Q: What is the target?

A: It is a bacterial protein containing a UspA, or universal stress protein, domain.

Q: The target sequence is: MIYRPKAGDFKNKPTPLDDRGGMSQEKILVPLGPDSRDLKAVHHALALAKRVKARVYLLFFRDASLKHGTPSLVEDACTEVIQTACEDGLQVSYHISESNYEDELLSVIESKHIDLIVMNHTETGLEKAIRRIIPLISCQVVQVRDKNDINFLS

The starting design, a 67-residue minibinder, is: MEEKEFEEIWERIQRVVSIFRESGNEKALEMFDRFQRNGGFSAKSLRRILLRIATLLVIAEDFEEEQ

Predicted structure:
């Protein structure tokens, strides 16, 4: 049996906001470094999005030392995964960054109103950047270590 | 302002929890009960609960596929 929670301070109903009408949708961010070869976080985020009808943002970081516009291996590996997910009705988009990890992460989290970050297990600079920003963000962060091994970092 | 959003998220939580009841996932149900007892209830806190219990659902489904 589910206990229905009481809304916090909703004793006096506030004036309704502008007619935003639509259901709020959870937004999941999957950051992927240029050396990423692991798609477990992508697959987890897509499976989760199916369950909660969330939107998925894939954020590909490219190595700034490479020729501009050159896709990373992980971008190529995700092409069919993204196409299949979209054909299945999932809302998936991708974005490419050559910017600093922390700056770009904070910017995307705020501008897209990210609720959850799903990241791979790795010892790269991207993981260090994500762990460093955890005190600065309000969204949840989970790390996929293996198909059945999820670590809640916040 | 949050009333409509709160209700929508609560409906989605109910659907996920019903999946856990149907499958008999007592760990996920206990976690949900604990969140209900310990949380201040706003749309934001319900969203955190929804995402965490849905994560447990995905993990449980992946484990069953390996059997």
């Amino acid at each position: 049996m589910i206990y229905r929670p009481k809304a916090g301070d909703f004793k006096n109903k506030p004036t309704p906001l502008d007619d935003r009408g639509g259901m709020s949708q959870e937004k999941i961010l999957v950051p992927l470094g240029p050396d990423s070869r692991d798609l477990k976080a992508v697959h987890h985020a897509l499976a989760l999005a199916k369950r909660v009808k969330a939107r998925v943002y894939l954020l590909f970081f490219r190595d700034a030392s490479l020729k501009h516009g050159t896709p990373s291996l992980v971008e190529d590996a995700c092409t069919e995964v993204i196409q299949t997910a979209c054909e299945d009705g999932l809302q998936v988009s991708y974005h490419i960054s050559e910017s600093n990890y922390e700056d770009e992460l904070l910017s995307v989290i705020e501008s897209k109103h990210i609720d959850l970050i799903v990241m791979n297990h790795t010892e790269t600079g991207l993981e260090k950047a994500i762990r460093r920003i955890i005190p600065l963000i309000s969204c949840q962060v989970v790390q996929v270590r293996d198909k059945n091994d999820i670590n809640f970092l916040s | 302002m949050e009333e409509k959003e709160f209700e929508e998220i609560w409906e989605r939580i109910q659907r996920v929890v019903s999946i856990f009841r149907e499958s008999g996932n007592e760990k996920a149900l206990e976690m949900f009960d604990r969140f209900q007892r310990n949380g201040g209830f706003s749309a934001k806190s319900l969203r955190r609960i929804l995402l965490r219990i849905a994560t447990l659902l995905v993990i449980a489904e992946d484990f069953e596929e390996e059997q």

Where is the site?

A: It spans the target's helical residues H44, A47, L48, R51 and V52, strand residues including L116, Q140, I150 and F152, and loop residues including S24, E26, D115, K147, N148 and S154. All structures here are predicted, and each effect on binding is a model's judgment of the interface rather than a measurement. Every trial changes the binder and is compared with the parent, the best design so far.

Q: Trial 1 makes E5K, D33L and L57I, one in each binder helix. What do the old residues touch?

A: That is unknown, because the model cannot place the starting design reliably. The calculation disfavors the trio. The variant's placement is just as uncertain, so contacts offer no explanation.

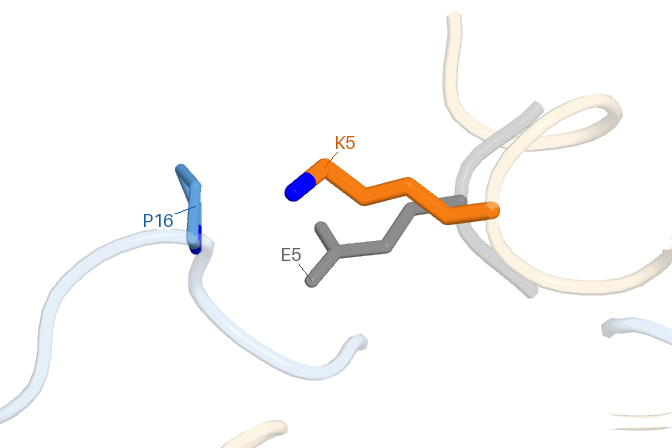
E5K near target P16, with the old binder laid onto the new pose, the old side chain gray, the new one orange and target residues blue. The close-ups each come from a single predicted structure, whose polar contacts are dashed; the text follows the consensus of the predictions, so the two can differ.

Q: Trial 2 makes F6V in the first helix, again with no dependable contacts to go on. What happens?

A: It is strongly favored by the calculation and becomes the parent. The binder can now be placed, although V6 has no consistent contact with the target. The benefit may be indirect, perhaps because losing a bulky ring lets the helices settle differently.

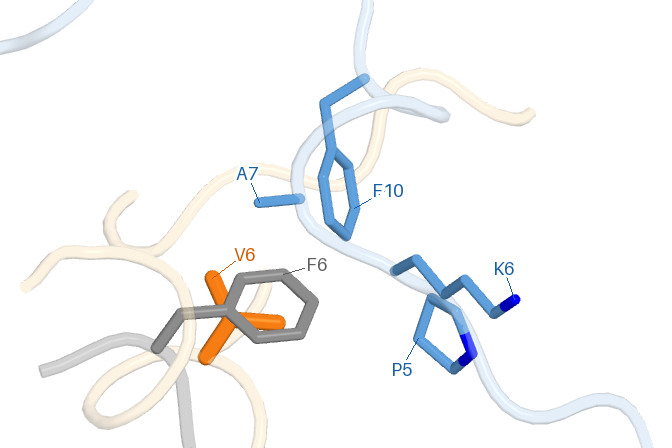
F6V with target P5, K6, A7 and F10.

Q: Trial 3 is I59A in the third helix, where isoleucine rests against target N148 and I150. How does it fare?

A: The calculation is about indifferent, so the parent stays. A59 keeps only target I150. The binder moves, its R48 loses a hydrogen bond to the backbone of target S154, and its E61 leaves target R51. These losses do not explain the level result.

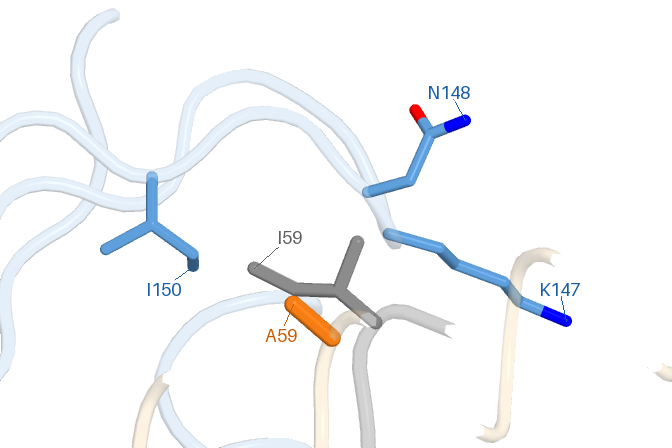
I59A with target K147, N148 and I150.

Q: Trial 4 makes A54I. This third-helix alanine just grazes target L48 and V52. What does a larger side chain do?

A: The calculation disfavors it heavily, and the binder no longer has a reliable placement. There is probably too little room for a branched side chain where the two helices meet.

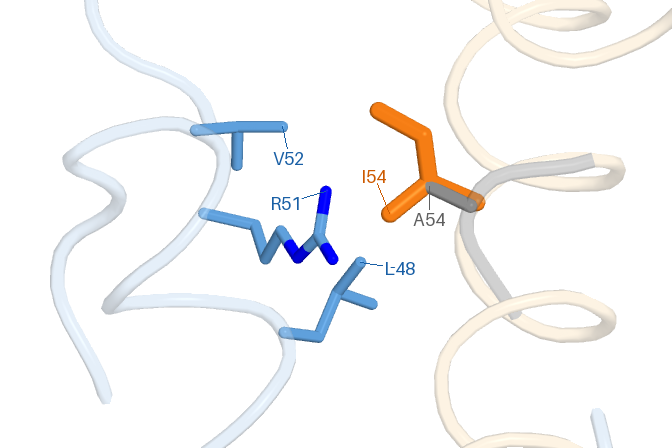
A54I with target L48, R51 and V52.

Q: Trial 5 combines E3R, F41Y in a loop, and L57Y. Of the old residues, only L57 consistently meets the target, at R51. What is the result?

A: This set is disfavored by the calculation. Y57 still lies against target R51, while the other two make no lasting contact. The binder shifts and its E61 loses target R51, which may contribute, but no single change can be blamed.

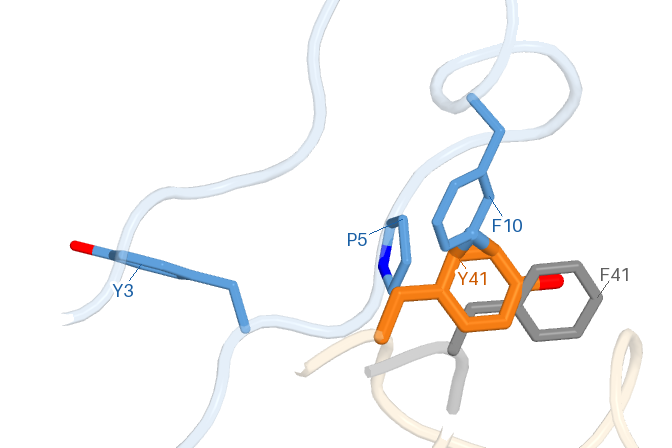
F41Y with target Y3, P5 and F10.

Q: Trial 6 brings E8I, R47A and E66F. Binder E8 brushes target S24, R47 touches target D115 and forms a salt bridge with E26, and E66 forms one with target K147. How is that judged?

A: It is sharply disfavored, and the model can no longer settle on a position for the binder. Nonpolar side chains cannot replace the two salt bridges, a plausible cause, though the changes are not separated.

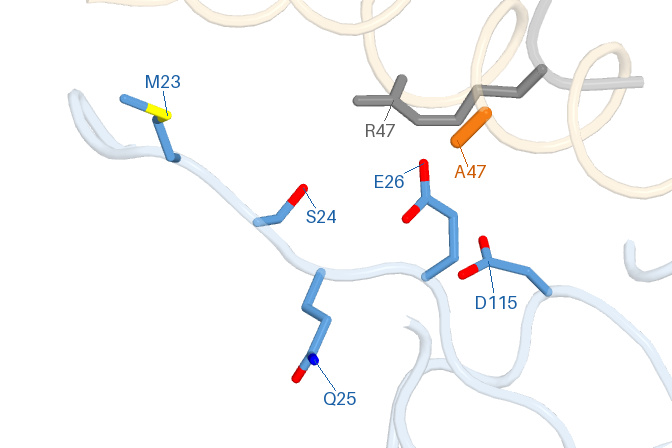
R47A with target M23, S24, Q25, E26 and D115.

Q: Trial 7 is I19L, at a first-helix position that lightly touches target R51. Does it matter?

A: Yes, the calculation disfavors it. Leucine makes the same light touch, so the contacts do not account for the result. Its different branching might fit less well within the binder.

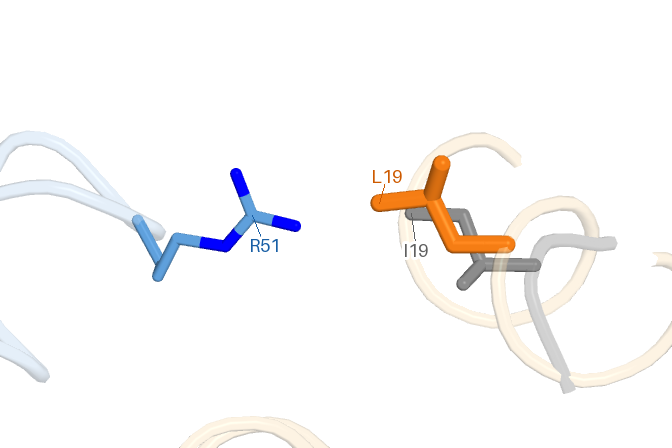
I19L with target R51.

Q: Trial 8 makes R12K in the first helix. The arginine hydrogen-bonds to the backbone of target S24 and V52 and forms a salt bridge with E26. How does lysine compare?

A: Lysine is favored by the calculation and is carried forward. It keeps all those interactions, while binder L50 gains contact with target E26 and binder E61 loses target R51. The slimmer side chain may supply the same charge with less crowding.

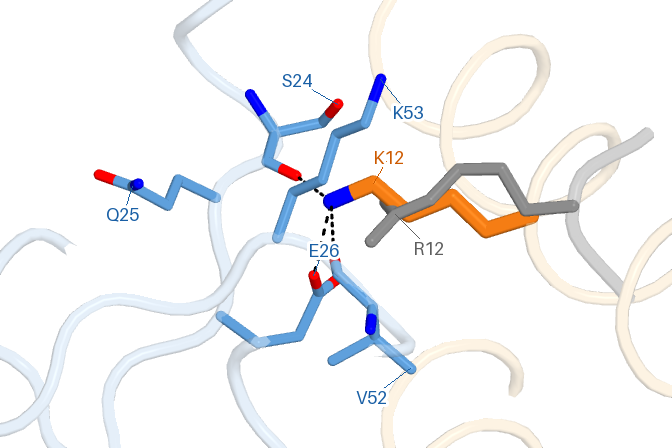
R12K with target S24, Q25, E26, V52 and K53.

Q: Trial 9 combines E8R, A54G and T55A. In the parent, E8 hydrogen-bonds to target S24, A54 skims target L48 and V52, and T55 sits against target I150 and F152. What comes of it?

A: The calculation favors the combination, giving a new parent. R8 lies against target S24, hydrogen-bonds to both its side chain and backbone, and forms a salt bridge with E26. G54 keeps the light contacts, and A55 retains target F152. The binder shifts, and its R47 loses the salt bridge to target E26. A positive charge should suit that acidic spot, and smaller residues may let the third helix nestle closer, but the credit belongs to the set.

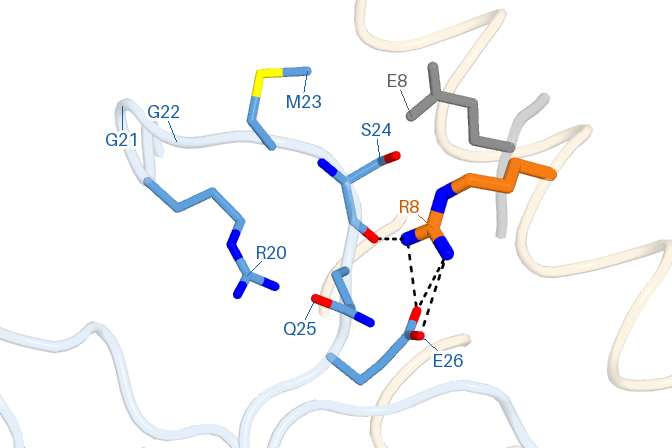
E8R with target M23, S24, Q25 and E26.

Q: Trial 10 makes R52V, I59W and E66Q. Binder R52 touches target Q140 and F152 and hydrogen-bonds to Q140 and the S154 backbone. I59 meets target N148 and I150, and E66 meets target K147. What is the verdict?

A: They are disfavored by a wide margin. V52 keeps its neighbors but loses both hydrogen bonds, Q66 only grazes target N148, and W59 spreads across target H44, V144, K147, N148 and I150. The binder moves and gains some contacts elsewhere, but its R48 loses a backbone hydrogen bond with target Q140. The added contact may not repay the lost bonds, or tryptophan may push the helix out of place.

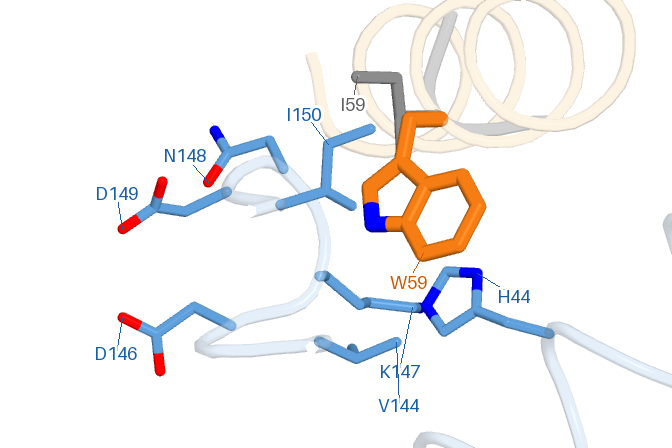
I59W with target H44, V144, K147, N148 and I150.

Q: Trial 11 makes F41I, D62E and F63R. Binder F41 has no regular target partner, D62 touches target K147, and F63 touches target N148, hydrogen-bonding to it through its own backbone. How do they do?

A: Together they are favored by the calculation, and all three are kept. I41 still has no partner, E62 reaches both target K147 and N148, and R63 hydrogen-bonds to the N148 backbone. As the binder shifts, its I59 adds target H44 and D149, while its R8 and W10 lose their packing with target S24 and P5, respectively. Long polar side chains plausibly suit this polar loop, though no change is isolated.

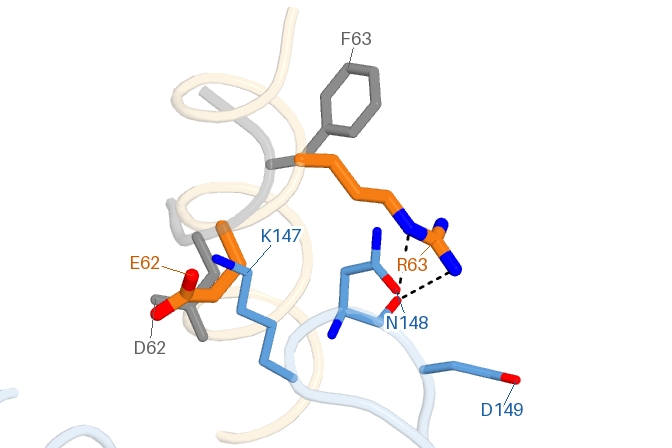
D62E and F63R with target K147, N148 and D149.

Q: Trial 12 is S23G, at a first-helix serine with no persistent target contact. What follows?

A: The calculation comes out strongly against it. G23 makes no contact either. Binder R8 and K12 gain hydrogen bonds to target S24 and the K53 backbone, respectively, but binder R47 loses its salt bridge with target D115. Glycine may loosen the helix, with effects at a distance.

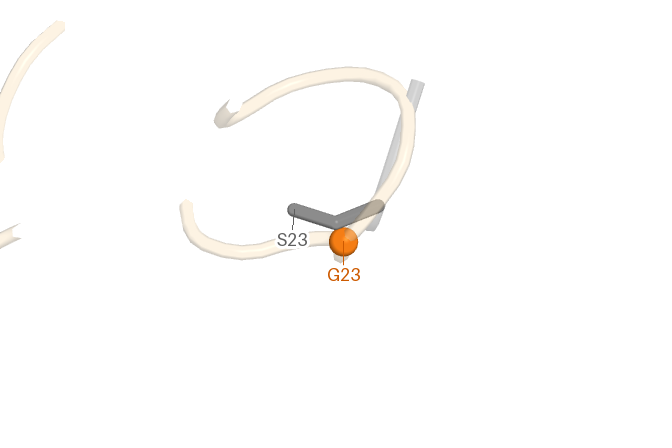
S23G, with the old binder laid onto the new pose and no target residue close enough to draw.

Q: Trial 13 returns to I59A. In this parent, the isoleucine lies among target H44, N148, D149 and I150. How does it go?

A: Here it is heavily disfavored. Alanine keeps only target N148 and I150, and binder R48 loses its hydrogen bond to the backbone of target S154. Isoleucine now fills a broader hollow than in trial 3, which probably explains why a once neutral change is costly.

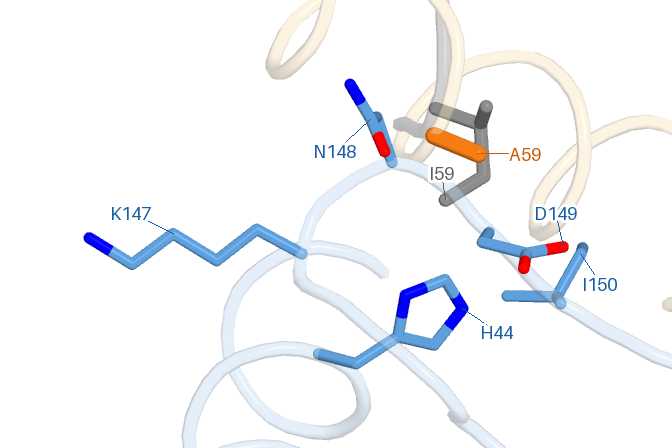
I59A with target H44, K147, N148, D149 and I150.

Q: Trial 14 joins I41P and R52K to I59A. Binder I41 has no stable target contact, R52 still bonds to target Q140 and S154 beside F152, and I59 sits in that hollow. What is the call?

A: The calculation disfavors them, though less than I59A alone. P41 gains no partner, and A59 again loses target H44 and D149. K52 touches target Q140 and F152 without the hydrogen bonds, and binder R48 loses its bonds to target Q140 and S154. Those losses fit a setback but do not explain why it is milder.

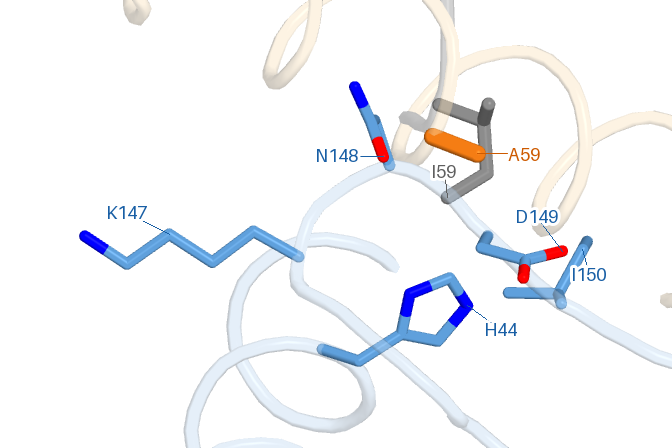
I59A with target H44, K147, N148, D149 and I150.

Q: Trial 15 puts E5D and I19V with I59A. Binder E5 brushes target M23 and S24, I19 now lacks a consistent contact, and I59 is as before. How does this rank?

A: It is greatly disfavored by the calculation. D5 grazes only target S24, V19 grazes target R51, and A59 again keeps just N148 and I150 on the target. Binder R47 switches its salt bridge from target D115 to E26. Given trial 13, I59A could account for the drop by itself.

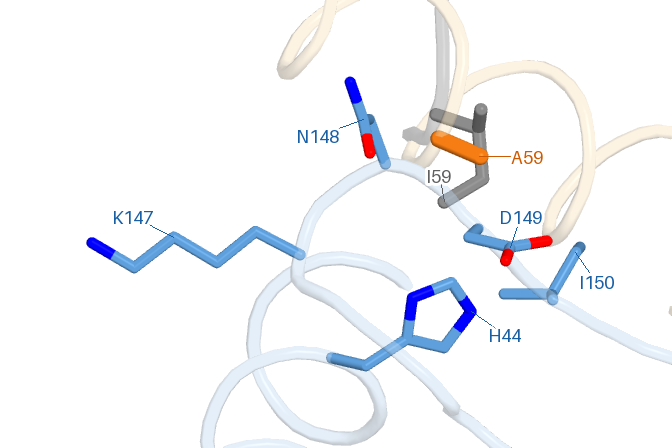
I59A with target H44, K147, N148, D149 and I150.

Q: Trial 16 is L56R, where a third-helix leucine leans on target F152. What happens?

A: The calculation prefers the parent. Arginine makes only glancing contact with target F152, suggesting that a compact hydrophobic side chain covers the ring better than a flexible, charged one.

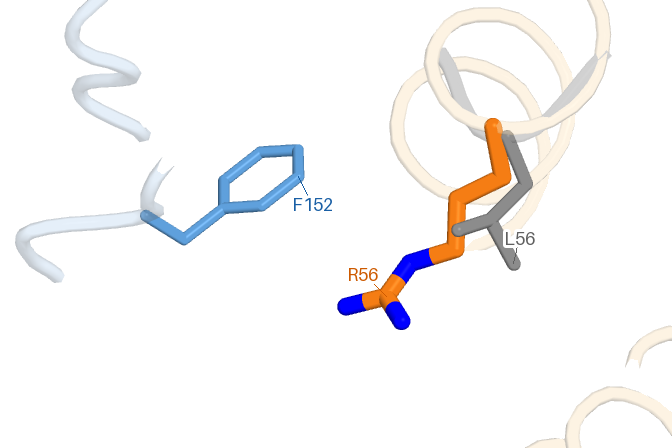
L56R with target F152, the old binder laid onto the new pose.

Q: Trial 17 makes R47Q, R48E and R63Q. Binder R47 touches target E26 and forms a salt bridge with D115, R48 hydrogen-bonds with target Q140 and the S154 backbone, and R63 bonds to the backbone of target N148. What is the outcome?

A: These are strongly disfavored. Q47 still touches target E26 and D115, E48 target Q140, and Q63 target N148, but the salt bridge and hydrogen bonds are gone. Binder E62 also loses target N148. Arginine's charge and reach probably matter, and E48 may be repelled by the target's C-terminal carboxylate at S154, but the individual costs are unknown.

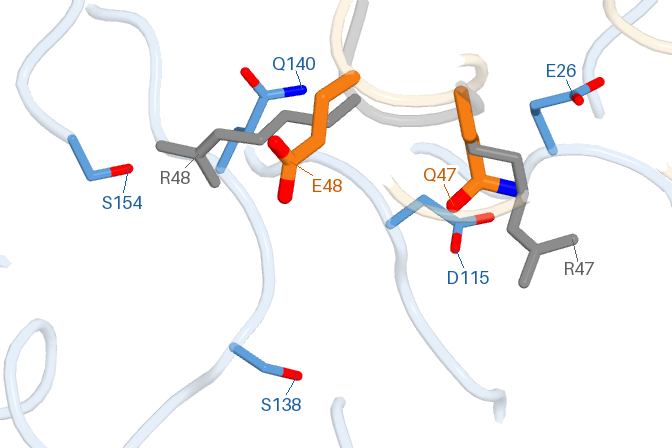
R47Q and R48E with target E26, D115, S138, Q140 and S154.

Q: Which design is best overall?

A: The one from trial 11, carrying F6V, E8R, R12K, F41I, A54G, T55A, D62E and F63R. The calculation favors it far above the start and predicts its interface with confidence.

Its sequence is: MEEKEVERIWEKIQRVVSIFRESGNEKALEMFDRFQRNGGISAKSLRRILLRIGALLVIAEEREEEQ

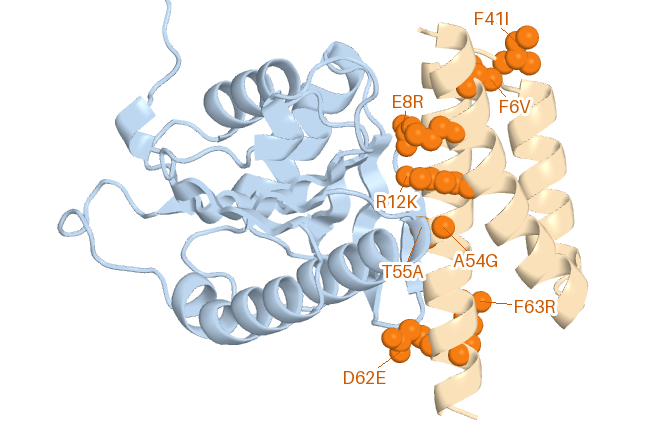
The final complex, with the target pale blue, the binder pale orange and the side chains that differ from the start as orange spheres.

Q: What does this target want from a binder?

A: The predictions favor a helix with a hydrophobic middle and polar ends, here the binder's third. In the middle, I59 fills the hollow by target H44 and I150, L56 and A55 cover target F152, and V58 meets target H44, A47 and L48. Position 54 appears to need a small residue, alanine or glycine.

At one end, the favored design uses positive side chains: R8 and K12 for target E26 and the nearby backbone, R47 for target D115, and R48 and R52 for target Q140 and S154. At the other, long polar residues, E62, R63 and E66, meet the target's K147 and N148 loop, while binder E61 pairs with target R51. Several of these preferences rest on grouped changes and are less certain.

The predictions argue against bulk at binder position 54, arginine at 56, alanine at 59 once it sits in the hollow, and stripping away the interface arginines. Positions with little or no target contact count too, with valine favored over phenylalanine at 6, isoleucine over leucine at 19, and serine over glycine at 23.